The target was the Na+-translocating membrane potential-generating system MpsC domain-containing protein, from Bacteria.

Target sequence: MEKTRGQLEAQISDAVIRFEKEYMGRGPLETKTYILDDLVVVRLKGVLTRAECQLAESTDAYNGRDLIKRMRHALLEKGRPMLDAIIHDILGTRVKSLHTDLSTITGERIIIFSLESRPEALPE

Starting antibody Fv, with heavy (HC) and light (LC) chains each numbered sequentially: VH: QVQLQESGPGLVKPSETLSLTCTVSGFSLRDYFLHWVRQAPGKGLEWLGVINHDGFSLYNTPFTSRLTISVDTSKNQFSLKLSSVTAADTAVYYCARGSYFYPDHWGQGTLVTVSS VL: EIVLTQSPDFQSVTPKEKVTITCRASQSGLIWLHWYQQKPDQSPKLLIKHISDLLSGIPSRFSGSGSGTDFTLTINSLEAEDAATYYCQQFFLITSTFGQGTKLEIK

Computed backbone of the complex, before any changes:
Amino acid sequence: MEKTRGQLEAQISDAVIRFEKEYMGRGPLETKTYILDDLVVVRLKGVLTRAECQLAESTDAYNGRDLIKRMRHALLEKGRPMLDAIIHDILGTRVKSLHTDLSTITGERIIIFSLESRPEALPE
Amino acid sequence: QVQLQESGPGLVKPSETLSLTCTVSGFSLRDYFLHWVRQAPGKGLEWLGVINHDGFSLYNTPFTSRLTISVDTSKNQFSLKLSSVTAADTAVYYCARGSYFYPDHWGQGTLVTVSS
Amino acid sequence: EIVLTQSPDFQSVTPKEKVTITCRASQSGLIWLHWYQQKPDQSPKLLIKHISDLLSGIPSRFSGSGSGTDFTLTINSLEAEDAATYYCQQFFLITSTFGQGTKLEIK
């Protein structure tokens, strides 16, 4: 069965929610996925824990915001094969590069997958 | 065509290390994960672990202290080593290609019996 | 760890009839569940991935459905060659688990 663009986007959102919940320790409040030719953009809201929010408001020598970003970056890099596998399983296309950042003010994370090619699974 | 073939000794003594090789062909190692799954005689399937071409691997929790899965991409070979075996490790051992989340093409399997 | 419990363990079935096999997960939140067929002395064969996605070359009489904790494999008009053991499987975080299996035999 051929899947619509929206069905593929929903599958990616569901898989990334599970990754955030199970691997990062907190599921997001909202997730939205956009497949844009050879880019996949996943926007997650509400990814910070209450403890992380408290640390982000710290202005001591550690720079709490920087600590949160470094920690989450390290976890994401270790989990990179899982994220790449999600995209490959759903779209049939390998991930070329991954770009991500987290706002410690809003608790929003954006993940951008740059793909090796436009997925053939996408409808026209 | 996708091919996977398990090989190794059919008999292993208790307390020794079970060692298997899976030789693969017909697909790009970069695009797939390799799973190891076993099946005790008359029983169901038990997932052991998964590995990719870069050596990223995950093991089923009961096996983390005894199990090593490795890859040699120059030989298209994957290896499994299970240390300190007992009779409970007697099973048919399968290697299988697939996504990270599920195997989709399986080898024929090889029976390993743990017995004195 | 997620336990998958299949029902029934065994069923004697009549050709041409509809057969339903269930798989219940011990936790909700599964993204995907997959179904395999294993005939005697053969390796497992993937039938359905992602709950309902039938693999190429698998007869259309097979279908999968479900959500939450309850998943179903359906064979709409059983054929004699469908006699086999069927397994559900999931991957939750960093491990995979299989159900205990459901054996179908032809009457």

All structures and binding changes were computed predictions, and none was checked by measurement.

Round 1 tested LC p.Phe92Asn in CDR-L3, where the phenylalanine lay against target Arg18 and Glu22. The variant gave a predicted affinity gain and became the reference. Asn92 only grazed Glu22, while HC Phe101 lost contact with target Ala85, and LC Trp32 with target Ala15. A small polar side chain may have suited the charged surroundings better than a ring.

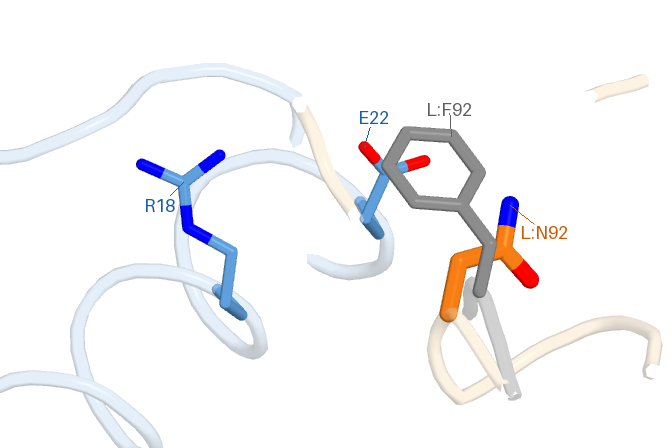
LC p.Phe92Asn, with the old side chain gray, the new one orange, and target Arg18 and Glu22 blue. Each close-up shows one of several predicted models, with close polar atoms joined by dashes; only those that persist from model to model count as bonds in the text.

Round 2 introduced HC p.Arg30Thr in CDR-H1, replacing a positive charge close to target Arg94. This likely made the binder neither tighter nor looser, and the reference stood. Thr30 brushed Arg94, and any relief of repulsion was apparently too small to matter.

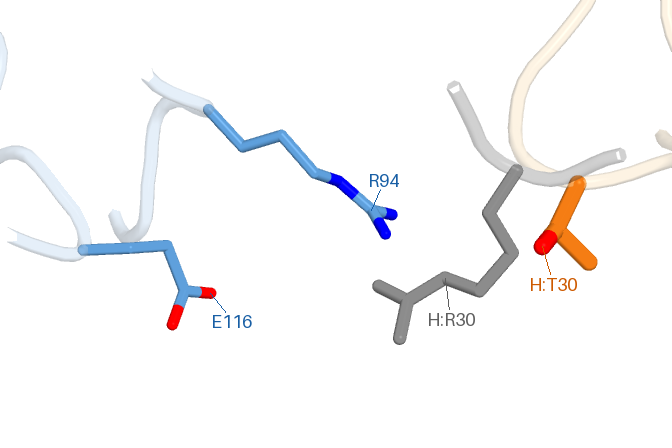
HC p.Arg30Thr beside target Arg94 and Glu116.

In round 3, HC p.Ser99Thr changed a CDR-H3 serine that hydrogen-bonded to target Asp89. Taken on its own, it was predicted to disfavor binding and was dropped. Thr99 scarcely reached Asp89, and HC Tyr102 also lost its hydrogen bond to that residue. The added methyl group probably disturbed the arrangement of donors around the carboxylate.

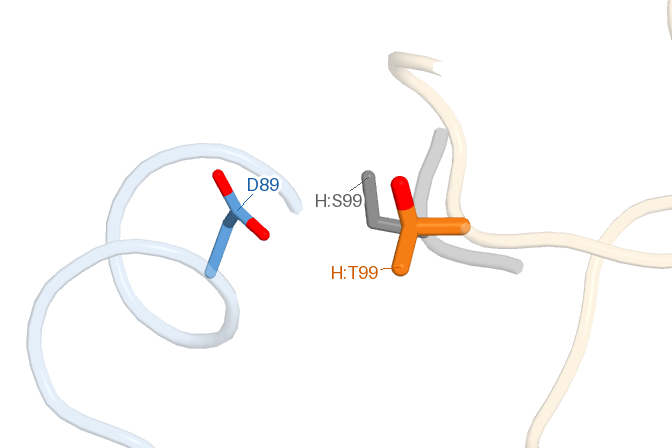
HC p.Ser99Thr beside target Asp89.

Round 4 tried HC p.Phe101His, at a CDR-H3 ring resting on target Ile86 and Asp89. The result was a large predicted affinity loss, so phenylalanine stayed. His101 made only glancing contact with both residues. The smaller, more polar ring seemingly gave up packing without gaining a hydrogen bond in return.

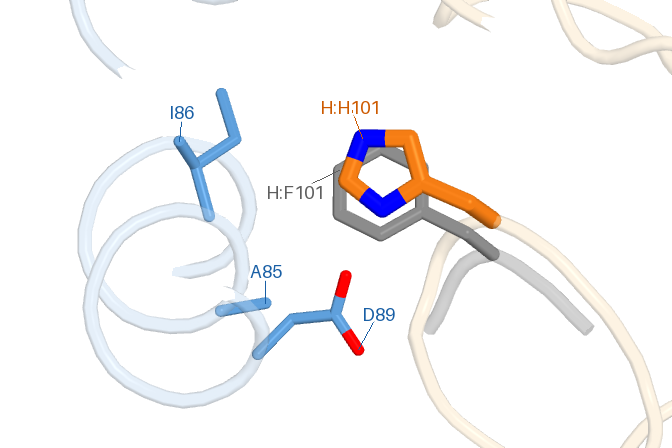
HC p.Phe101His with target Ala85, Ile86 and Asp89.

Round 5 made LC p.Leu93Ile in CDR-L3, where the reference's leucine touched target Arg18, Phe19 and Ile86. The binder was predicted to be tighter and became the reference. Ile93 kept those contacts and added target Met82, while LC Ser28 gained a backbone hydrogen bond to Arg18. Branching nearer the backbone may have fitted this largely hydrophobic patch better.

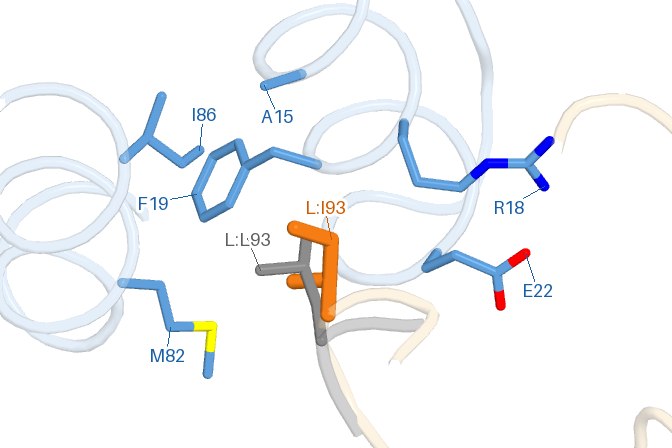
LC p.Leu93Ile among target Ala15, Arg18, Phe19, Glu22, Met82 and Ile86.

Round 6 returned to the ring on target Ile86 and Asp89 with HC p.Phe101Thr. By itself, the mutation appeared binding-neutral in the prediction and was not kept. Thr101 packed against Asp89 and hydrogen-bonded to it, while HC Tyr100 and LC Trp32 picked up contact with Ile86. These gains may have compensated for the missing ring, which would explain the contrast with histidine.

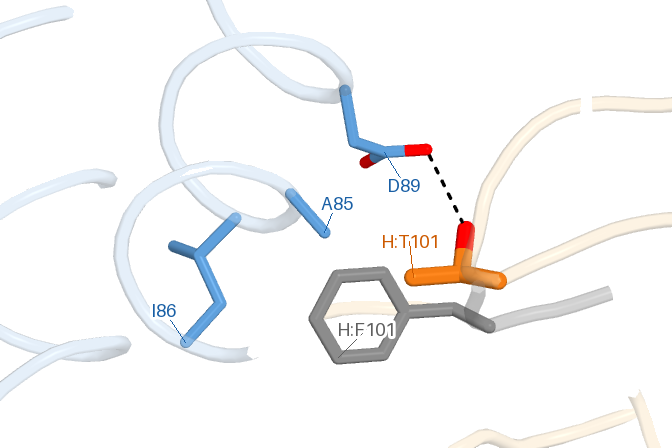
HC p.Phe101Thr with target Ala85, Ile86 and Asp89.

In round 7, LC p.Ile31Met replaced a CDR-L1 residue lying against target Ala15 and Arg18. Predicted affinity was at parity, leaving the reference unchanged. Met31 touched the same pair, suggesting that either hydrophobic shape would serve.

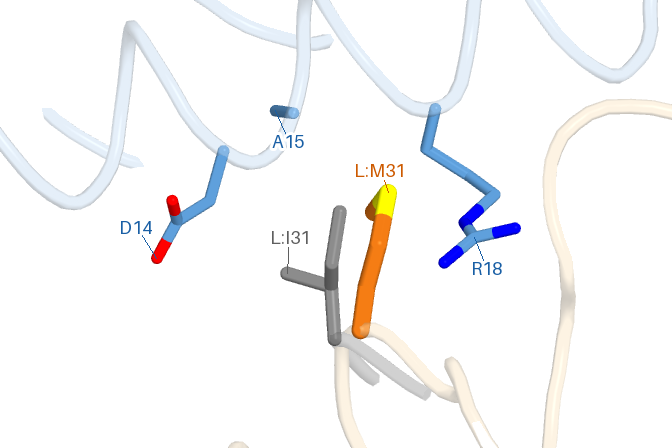
LC p.Ile31Met near target Asp14, Ala15 and Arg18.

Round 8 tested HC p.Ser57Thr at a CDR-H2 position with no stable target contact. The modelled binder was neither tighter nor looser, and serine stayed. Thr57 also made no lasting contact, which probably explained the indifference.

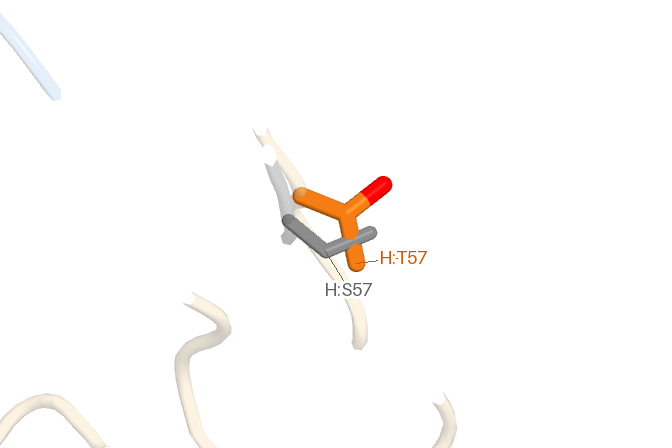
HC p.Ser57Thr, with no target residue near enough to draw.

Round 9 introduced LC p.Gly29Val in CDR-L1, where the glycine backbone hydrogen-bonded to target Arg18. On its own, the mutation was predicted to favor binding, and it entered the reference. Val29 had no persistent target contact, but the interface shifted. LC Leu30 reached target Asp14, and HC Asp31 gained packing and a backbone hydrogen bond with target Arg94, which no longer lay close to HC Arg30. Meanwhile, HC Phe33 left target Ala85, and LC Ile31 left target Ala15. Valine restricts the backbone more than glycine does, so it may have acted indirectly through loop shape.

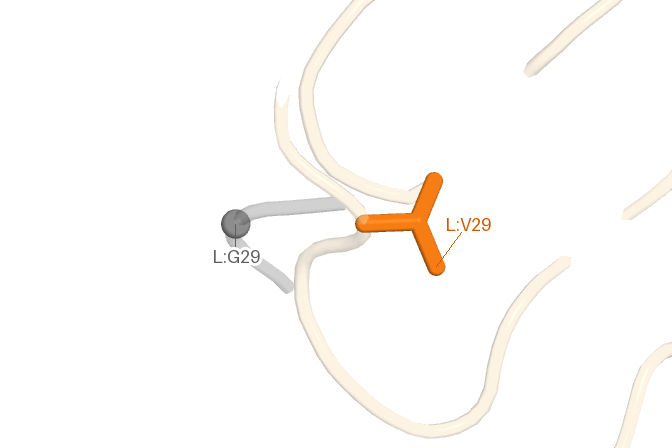
LC p.Gly29Val, with the old binder overlaid on the new pose and no target residue near enough to draw.

Round 10 tried LC p.Asn92Ser, replacing an asparagine that by then packed against target Arg18 and hydrogen-bonded to it. The variant showed parity in predicted affinity and was set aside. Ser92 only skimmed target Arg18 and Glu22. The benefit in round 1 therefore probably owed more to removing phenylalanine than to any particular hydrogen bond.

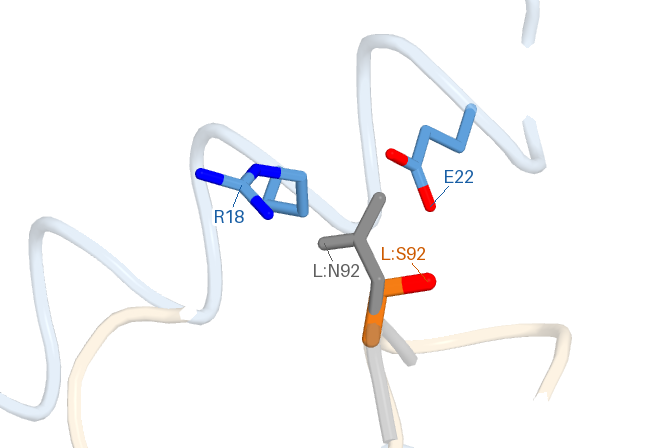
LC p.Asn92Ser beside target Arg18 and Glu22.

In round 11, HC p.Phe56Trp enlarged a CDR-H2 ring that sat on target Pro81 and Met82. Binding was expected to be neither stronger nor weaker, and the reference held. Trp56 retained both contacts and added a hydrogen bond to the backbone of target Lys78. That bond may have done little more than replace one to water.

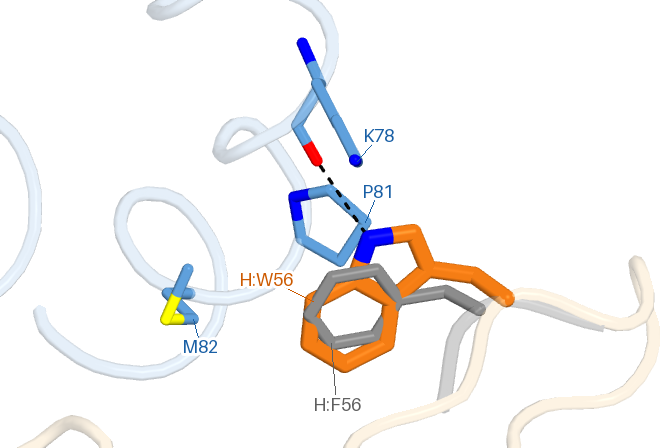
HC p.Phe56Trp with target Lys78, Pro81 and Met82.

Round 12 made LC p.Ile94Leu in CDR-L3, where isoleucine leaned on target Glu22. Taken alone, it was computed to be binding-neutral and was not carried forward. Leu94 reached target Tyr23 and Met82 as well as Glu22. The contacts did not explain why this wider reach brought no benefit.

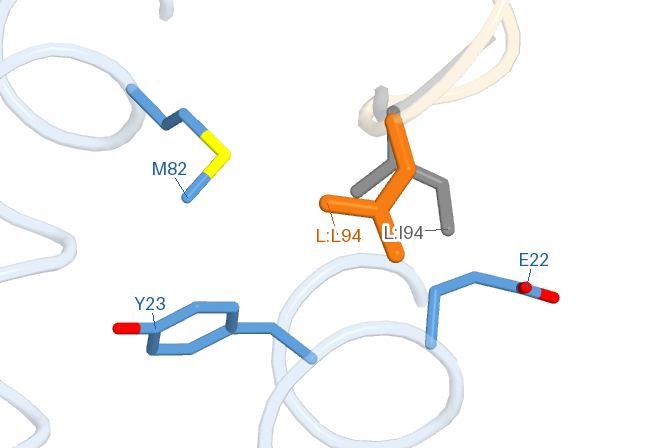
LC p.Ile94Leu with target Glu22, Tyr23 and Met82.

Round 13 tested LC p.Ile31Tyr, at an isoleucine that now rested on target Gln11. Predicted affinity was level with the reference, which was retained. Tyr31 kept that contact, packed against target Ile90 and hydrogen-bonded to target Asp89. Burying its hydroxyl may have offset these gains, and as with methionine, the position seemed tolerant.

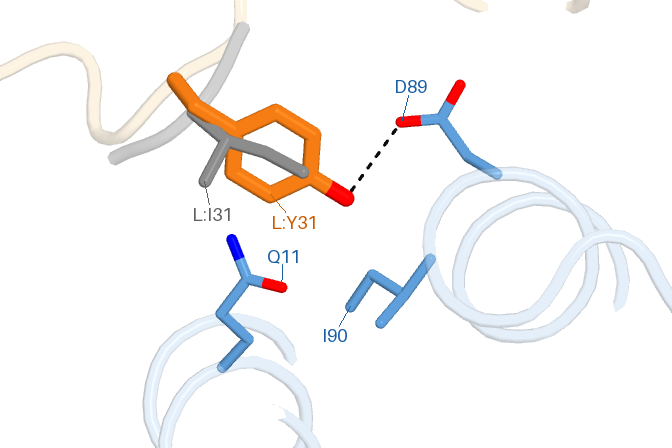
LC p.Ile31Tyr with target Gln11, Asp89 and Ile90.

In round 14, LC p.Leu30Ile altered a CDR-L1 leucine touching target Asp14, Ala15 and Arg18. This likely left modelled binding neither tighter nor looser, and leucine stayed. Ile30 held Asp14 and Ala15 but lost Arg18, suggesting that this particular contact contributed little.

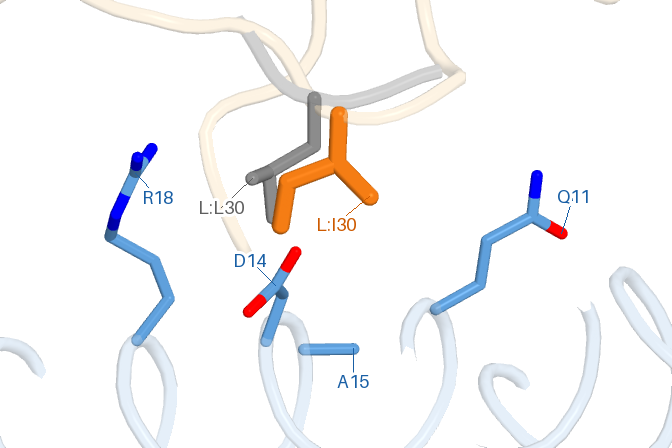
LC p.Leu30Ile near target Gln11, Asp14, Ala15 and Arg18.

The best design overall was the round 9 variant, carrying LC p.Gly29Val, p.Phe92Asn and p.Leu93Ile. It was predicted to bind far better than the start, with a confidently modelled interface.

Final sequence: VH: QVQLQESGPGLVKPSETLSLTCTVSGFSLRDYFLHWVRQAPGKGLEWLGVINHDGFSLYNTPFTSRLTISVDTSKNQFSLKLSSVTAADTAVYYCARGSYFYPDHWGQGTLVTVSS VL: EIVLTQSPDFQSVTPKEKVTITCRASQSVLIWLHWYQQKPDQSPKLLIKHISDLLSGIPSRFSGSGSGTDFTLTINSLEAEDAATYYCQQFNIITSTFGQGTKLEIK

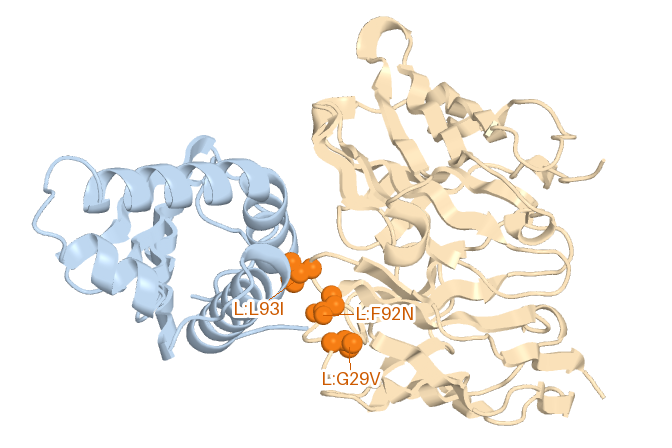
The final complex, with the target pale blue, the binder pale orange, and side chains that differ from the start as orange spheres.

Overall, the predictions favored a binder that covered the target's helices with hydrophobic side chains. The aromatic HC Phe56, Tyr100 and Phe101 lay across target Pro81, Met82, Ala85 and Ile86, and LC Trp32 bridged target Ala15, Ile86 and Ile90. Beside target Phe19, isoleucine was preferred to leucine at LC 93.

Charged target residues called for polar partners. Asp89 took hydrogen bonds from LC Trp32 and His50, Arg18 bonded to LC Asn92 and the LC Ser28 backbone, and Arg94 formed a salt bridge with HC Asp31. The predictions also favored a small polar residue at LC 92 and valine over glycine at LC 29.

The choices to avoid, on these predictions, were phenylalanine at LC 92, threonine at HC 99 and histidine at HC 101, a position that seemed to need either good packing or a compensating hydrogen bond. Extra contacts at HC 56, LC 31 or LC 94 were tolerated but brought no predicted gain.